# Nanobody substitutions against a cyclic nucleotide-binding domain

Target, a cyclic nucleotide-binding domain-containing protein from Actinomycetota (possibly one domain of it): MADRRTSALGKVPLFAGLSQRQLKRLTQGTLDYEFPQGKRLVEQGQRGDTLFVLLEGSARVVRGGRTVARIGPGEYFGEVAVLDRRPRSASVVADTPVRCLVLHRDDVKKMISEEPATALAMLANLASRLRGD

Starting nanobody: QVQLVESGGGLVQAGGSLRLSCAASGFTFSFNTMGWYRQAPGKEREFVAAIGHTGVSAYYADSVKGRFTISRDNAKNTVYLQMNSLKPEDTAVYYCAVSLAGYIPLTDEYAYWGQGTQVTVSS

Structure prediction before any mutation:
């Protein structure tokens, strides 16, 4: 069992408060990807439906040719992409070799269809963030 | 709701040190990137340092790299900025900021800001 994966997903606010069982079910749909230095993990302007959580290495966020953010171990991007499919607002490029956990929208949808209570928990998490709780 | 309260500012001689603290409340501190920004009179607010939610990754503006250290204590909901070898050009109001992003923004797109603490470095 990939306890590292469940720990990583549990630190994403959208999934905060999910039970260990629910988190483990989400990890069943996740893959570990390795990307070499310089690889684009996502491309600005492309539609995306994946959440990435960096496990090792570092990456940069590039918008209009400028680096606007950095991503290190335990950090993530694309949290909302698993709920909507808007075009990526920025590219993400590996600064070092990276290893990351990738969760697709379809896996979230499958989990929700099998256990609708998961959707209610996720909505509660979003509502809390809108109120600033 | 969200509150960020900076402290530790003051007057110091060039070459001296100060440690700024930012006490945070009203949100889950351990989920959020924390940053320090500064603004001198007549200038735009500029990035100083930021630290990711795990505390593993930290980034610095070139002008402070090697002199300033950002750190965080998630048990105390506090982020720190240790400022060594201070120069007159470090004089500014220093602001603590929190990002809702799961990564470390290097621009001033942070969601919430403190009221600031004045740091004055005399020649």

The site centres on target strand residues T67–G72 and G74–F77, flanked by K11–A16 and the terminal G132 and D133. Numbering is sequential along each chain, with no antibody scheme. All structures and binding effects here are model predictions, and experiments might show otherwise.

Each mutant is made from and compared with the reference, the best design so far. Substitutions are always in the binder.

## S57P + Y112F

For the S57P + Y112F mutant, predicted affinity declines sharply. Binder S57 originally grazes target G72, P73 and E75, and binder Y112 grazes target G132. The mutant cannot be placed reliably. Proline may distort CDR2, but the two effects are not separated.

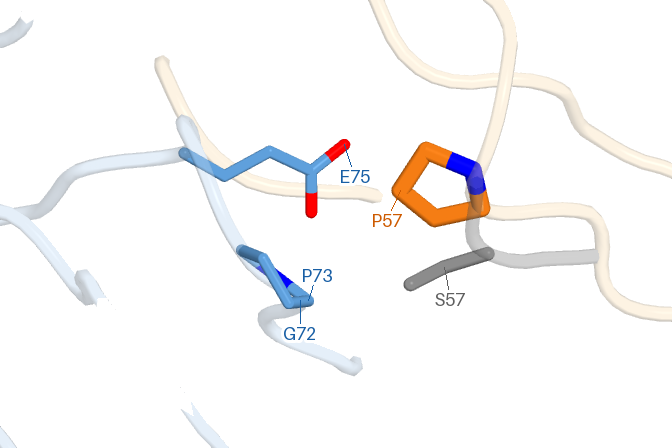
S57P beside target G72, P73 and E75, with the old side chain gray, the new one orange and target residues blue. Throughout, dashed lines are the polar contacts of just the one model drawn; some don't hold up in repeat predictions, and the text doesn't count them.

## F31W + G102D + L106T

Predicted affinity (F31W + G102D + L106T): a large decline from the reference. Beforehand, binder F31 rests on target P13 and A16, binder G102 shares a backbone hydrogen bond with target Y76, and binder L106 covers target V68–R70. No credible complex remains, and any of the three could be responsible.

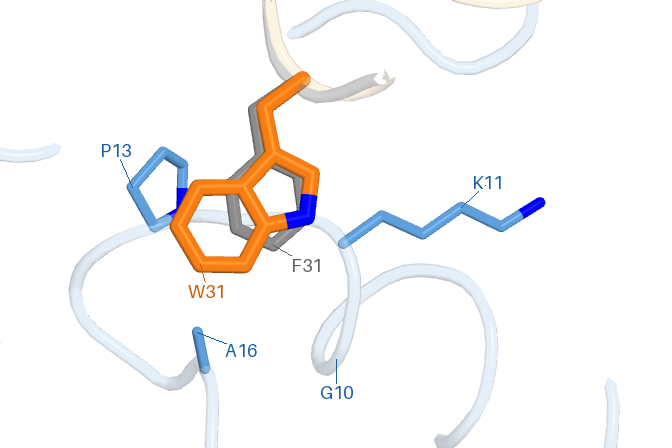
F31W superimposed on the reference complex, near target K11, P13 and A16.

## L106N

The model suggests that L106N leaves affinity far lower than before. The CDR3 leucine lies against target V68, A69 and R70 and makes a backbone hydrogen bond with V68. Asparagine could in principle keep that bond, yet no dependable binding mode emerges, suggesting that the nonpolar side chain matters.

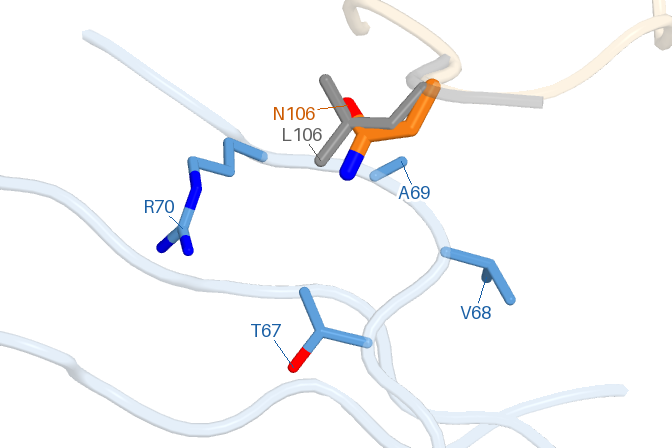
L106N beside target T67–R70.

## V56S + A101G

Incorporating V56S + A101G is expected to reduce affinity greatly. Binder V56 has no lasting target contact and binder A101 only brushes target Y76, so contacts do not explain why the modelled complex becomes unreliable.

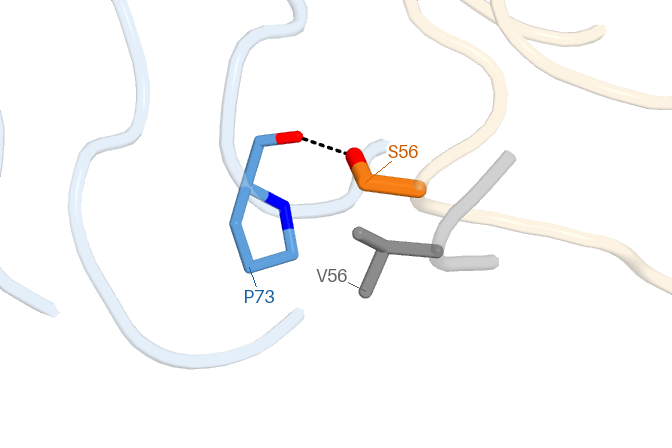
V56S near target P73.

## S57N + I104E

For S57N + I104E, computed affinity falls steeply, with no convincing bound structure. Binder S57 makes only glancing contact, whereas binder I104 pairs its backbone with target R70 and leans on target E75. A glutamate there may be repelled by E75, although S57N could also contribute.

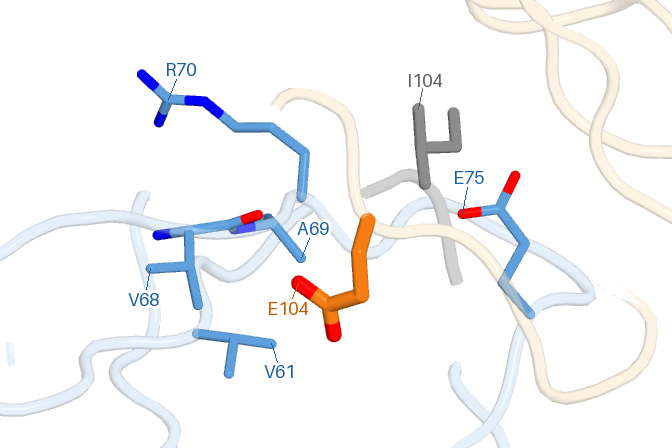
I104E superimposed on the reference complex, near target A69, R70 and E75.

## S57Y

Predicted affinity (S57Y): a large improvement over the reference. Where serine only skims the surface, tyrosine lies against target S58, R70, I71, G72, P73 and E75. Its broad ring probably fills space over this turn that serine cannot reach.

Binder Y59 also gains a hydrogen bond to target R70. Binder H53 loses its bond to the target G74 backbone, and binder I104 its packing against target E75. This mutant becomes the reference.

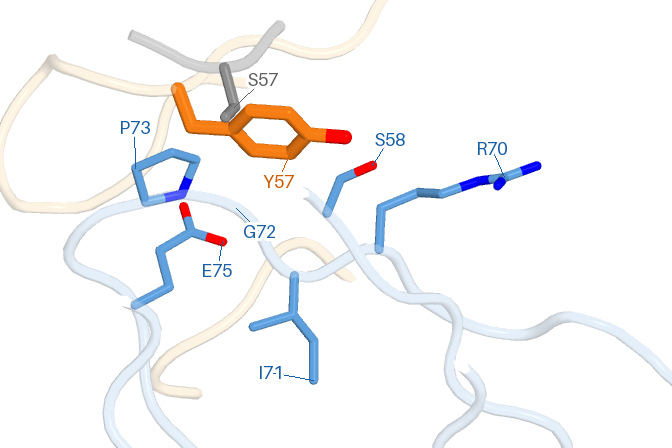
S57Y beside target S58, R70–P73 and E75.

## F27M + L100Y + L106I

The model suggests that F27M + L100Y + L106I leaves affinity higher than before. Binder I106 keeps the backbone bond to target V68, while its packing shifts from target V68–R70 to T67 and V68. A β-branched hydrophobic residue may suit this strand-like pairing.

Binder position 27 still just brushes target G132 and D133, and position 100 stays lightly against target Y76 while leaving R129. Binder Y57 loses its packing with target S58. No single substitution can be credited, and all three carry forward.

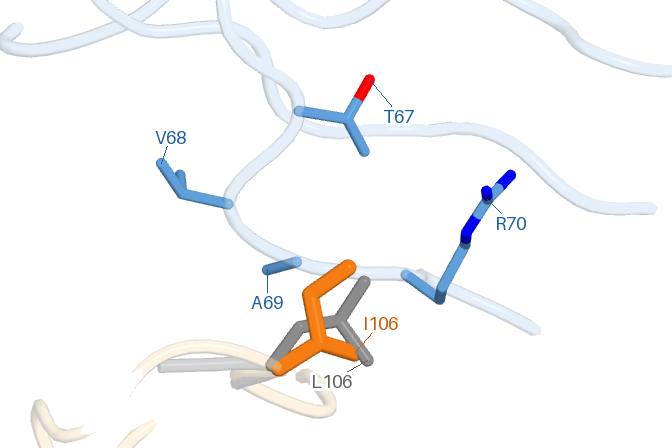
L106I beside target T67–R70.

## T54I + G102S + I106F

Incorporating T54I + G102S + I106F is predicted to reduce affinity severely. In the reference, binder T54 meets target K11, binder G102 bonds to target Y76, and binder I106 fits against target T67 and V68. All three grow larger, so crowding may explain why no reliable placement is found.

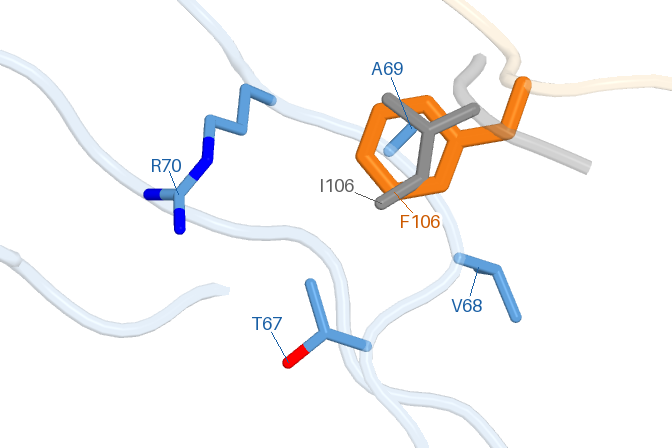
I106F beside target T67–R70.

## F31M + G102R

For F31M + G102R, modelled affinity drops sharply and the bound arrangement becomes uncertain. Methionine removes the ring lying on target P13 and A16. Arginine adds a long, charged side chain where the binder backbone approaches target Y76, possibly obstructing their hydrogen bond.

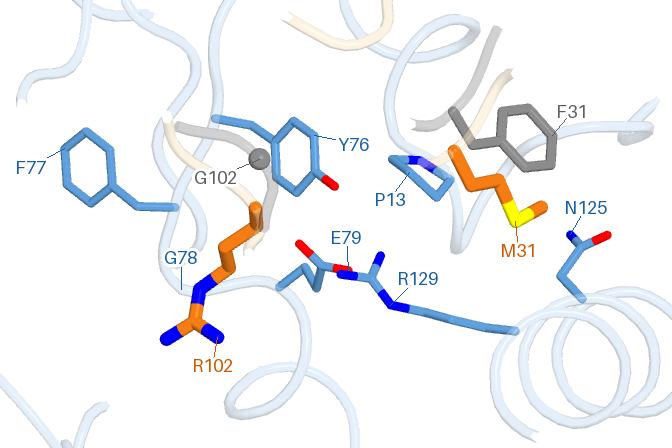
G102R and F31M with target P13, Y76–E79, N125 and R129.

## N32K + T107K

Predicted affinity (N32K + T107K): an improvement over the reference. Binder N32 has no stable partner on the target, but K32 hydrogen-bonds to the target D133 backbone, while binder T28 loses its bond there. Binder K107 stays against target V68, as threonine does.

Binder F31, H53 and T54 gain packing with target K11, E75 and G74, respectively. Lysine's reach and charge may suit the target's acidic end, although neither substitution is tested alone. Both join the reference.

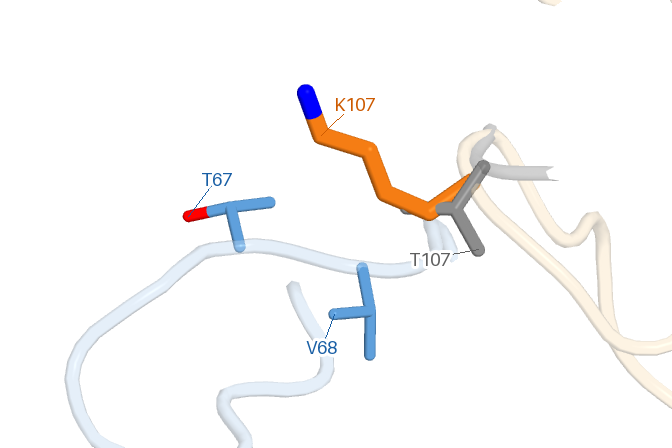
T107K beside target T67 and V68.

## G102E

The model suggests that G102E leaves affinity much lower than before. Replacing the glycine that pairs with the target Y76 backbone is enough to lose a well-defined complex. This close approach probably leaves little room for a side chain, or needs a backbone shape that favors glycine.

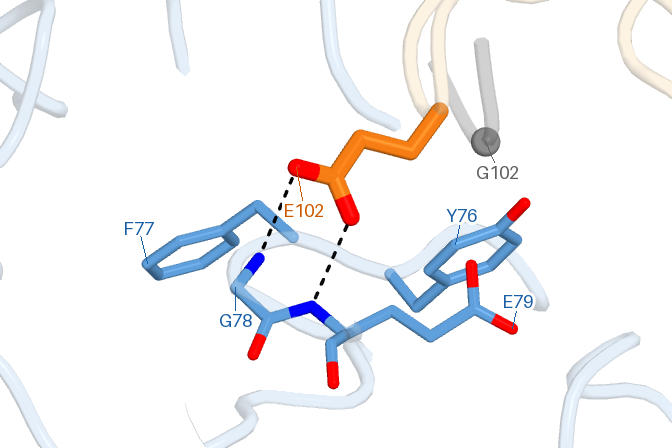
G102E beside target Y76–E79.

## G52L + G102S

Incorporating G52L + G102S is expected to cut affinity heavily, and no trustworthy complex results. Binder G52 sits at the edge of target E75, next to where binder G102 bonds to target Y76. Even serine may be too large at 102, though the added leucine could also crowd the interface.

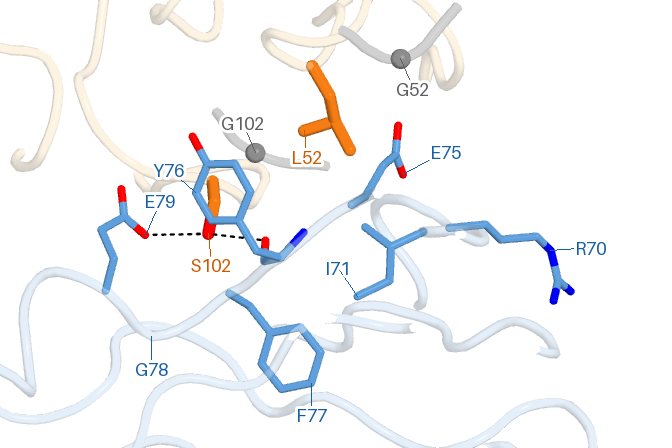
G102S and G52L with target R70, I71 and E75–E79.

## Y59R + Y103V + K107P

For Y59R + Y103V + K107P, predicted affinity declines greatly, with no settled binding mode. Binder Y59 lies against and hydrogen-bonds to target R70, which arginine might repel. Binder Y103 covers hydrophobic target A69, I71 and F77, a patch valine may underfill. Proline could also bend CDR3 beside target V68.

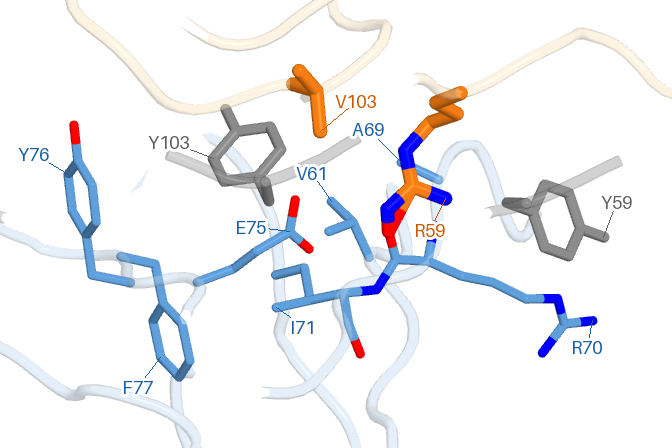
Y103V and Y59R with target A69, R70, I71 and F77.

## M27F + Y100L + I106G

Predicted affinity (M27F + Y100L + I106G): a steep decline from the reference. Binder M27 is peripheral, while binder Y100 by now rests on target G132 and bonds to its backbone. Both revert to residues tolerated earlier. That makes I106G, which strips the side chain covering target T67 and V68, the likeliest reason the mutant lacks a clear placement.

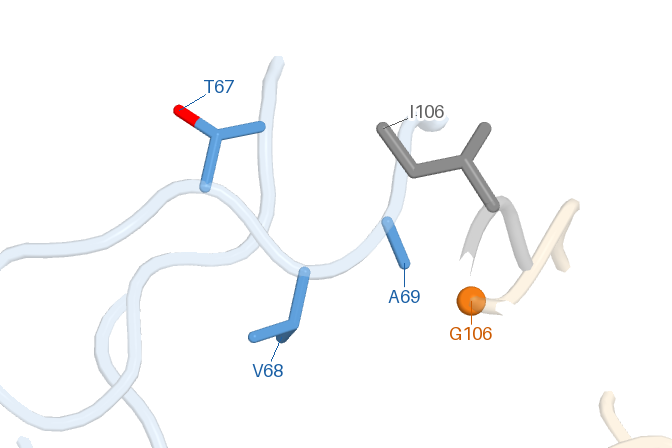
I106G beside target T67, V68 and A69.

## Y100F + G102R

The model suggests that Y100F + G102R leaves affinity far below the reference, without a credible bound structure. Phenylalanine lacks the hydroxyl that probably bonds to target G132. Arginine beside target Y76 is the stronger suspect, given the other replacements of binder G102.

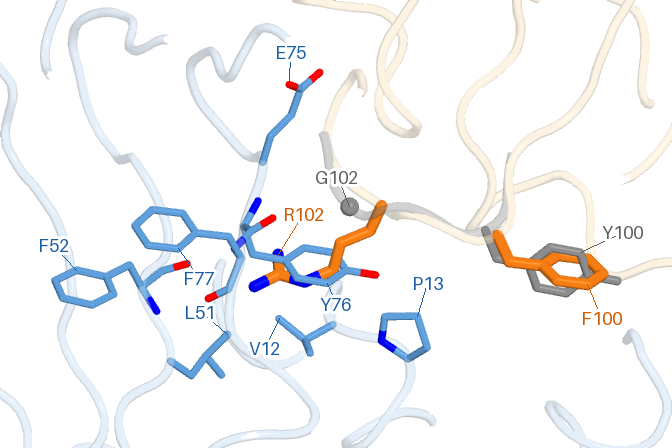
G102R and Y100F superimposed on the reference complex, with target V12, P13 and E75–F77.

## F31W + Y57T + I104R

Incorporating F31W + Y57T + I104R is predicted to reduce affinity drastically, leaving the complex unresolved. Threonine removes the ring spanning target R70–P73 and E75, which is probably costly given the S57Y result. Tryptophan may also crowd target K11, P13 and A16, and arginine brings a like charge to the backbone pairing with target R70.

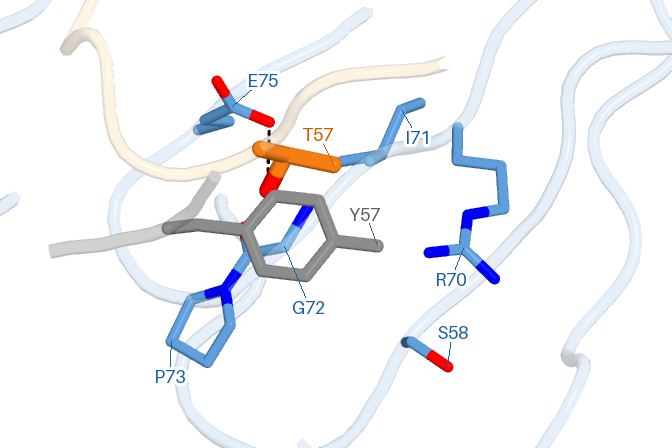
Y57T beside target S58, R70–P73 and E75.

## Y100N + I106L

For Y100N + I106L, computed affinity holds about steady. Binder N100 gives up the contacts with target G132 and only grazes target Y76. Binder L106 keeps its backbone bond and again covers target V68–R70.

Binder V56 gains packing with target P73, while binder F31, H53 and T54 lose theirs with target K11, E75 and G74. These changes may be minor or may cancel. Neither substitution is kept.

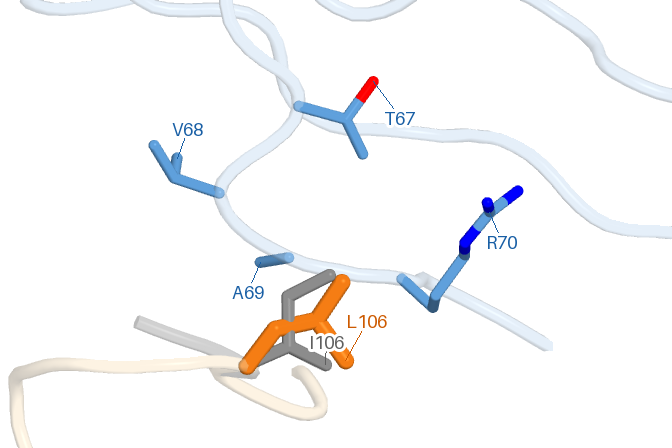
I106L beside target T67–R70.

## F27M + N32K + S57Y + L100Y + L106I + T107K

The best design overall has a confidently modelled interface and far better predicted binding than the start: QVQLVESGGGLVQAGGSLRLSCAASGMTFSFKTMGWYRQAPGKEREFVAAIGHTGVYAYYADSVKGRFTISRDNAKNTVYLQMNSLKPEDTAVYYCAVSYAGYIPIKDEYAYWGQGTQVTVSS

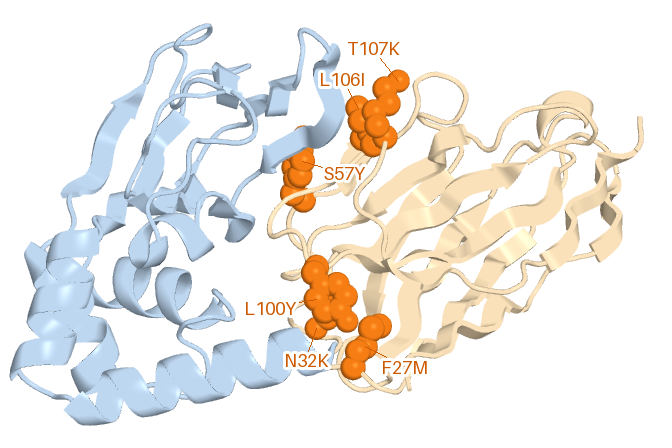
The final complex, with the target pale blue, the binder pale orange and side chains that differ from the start as orange spheres.

The predictions favor a CDR3 that pairs its backbone with the target strands, joining binder 102, 104 and 106 to target Y76, R70 and V68, respectively. They favor glycine at 102 and a medium aliphatic residue, isoleucine or leucine, at 106. Binder I104 and Y103, whose ring covers target A69, I71 and F77, also appear worth keeping, though neither is changed alone.

In CDR2, the clearest predicted gain comes from tyrosine at 57, across the turn around target P73, with binder Y59 holding target R70. In CDR1, the favored design keeps F31 against target P13 and A16. Lysines at binder 32 and 107 are favored as a pair, while position 100 appears more permissive.

The predictions argue against any tested replacement of binder G102 and against polar residues at 106. Less directly, they disfavor glycine or phenylalanine at 106, charge at 104 and proline in the contacting loops.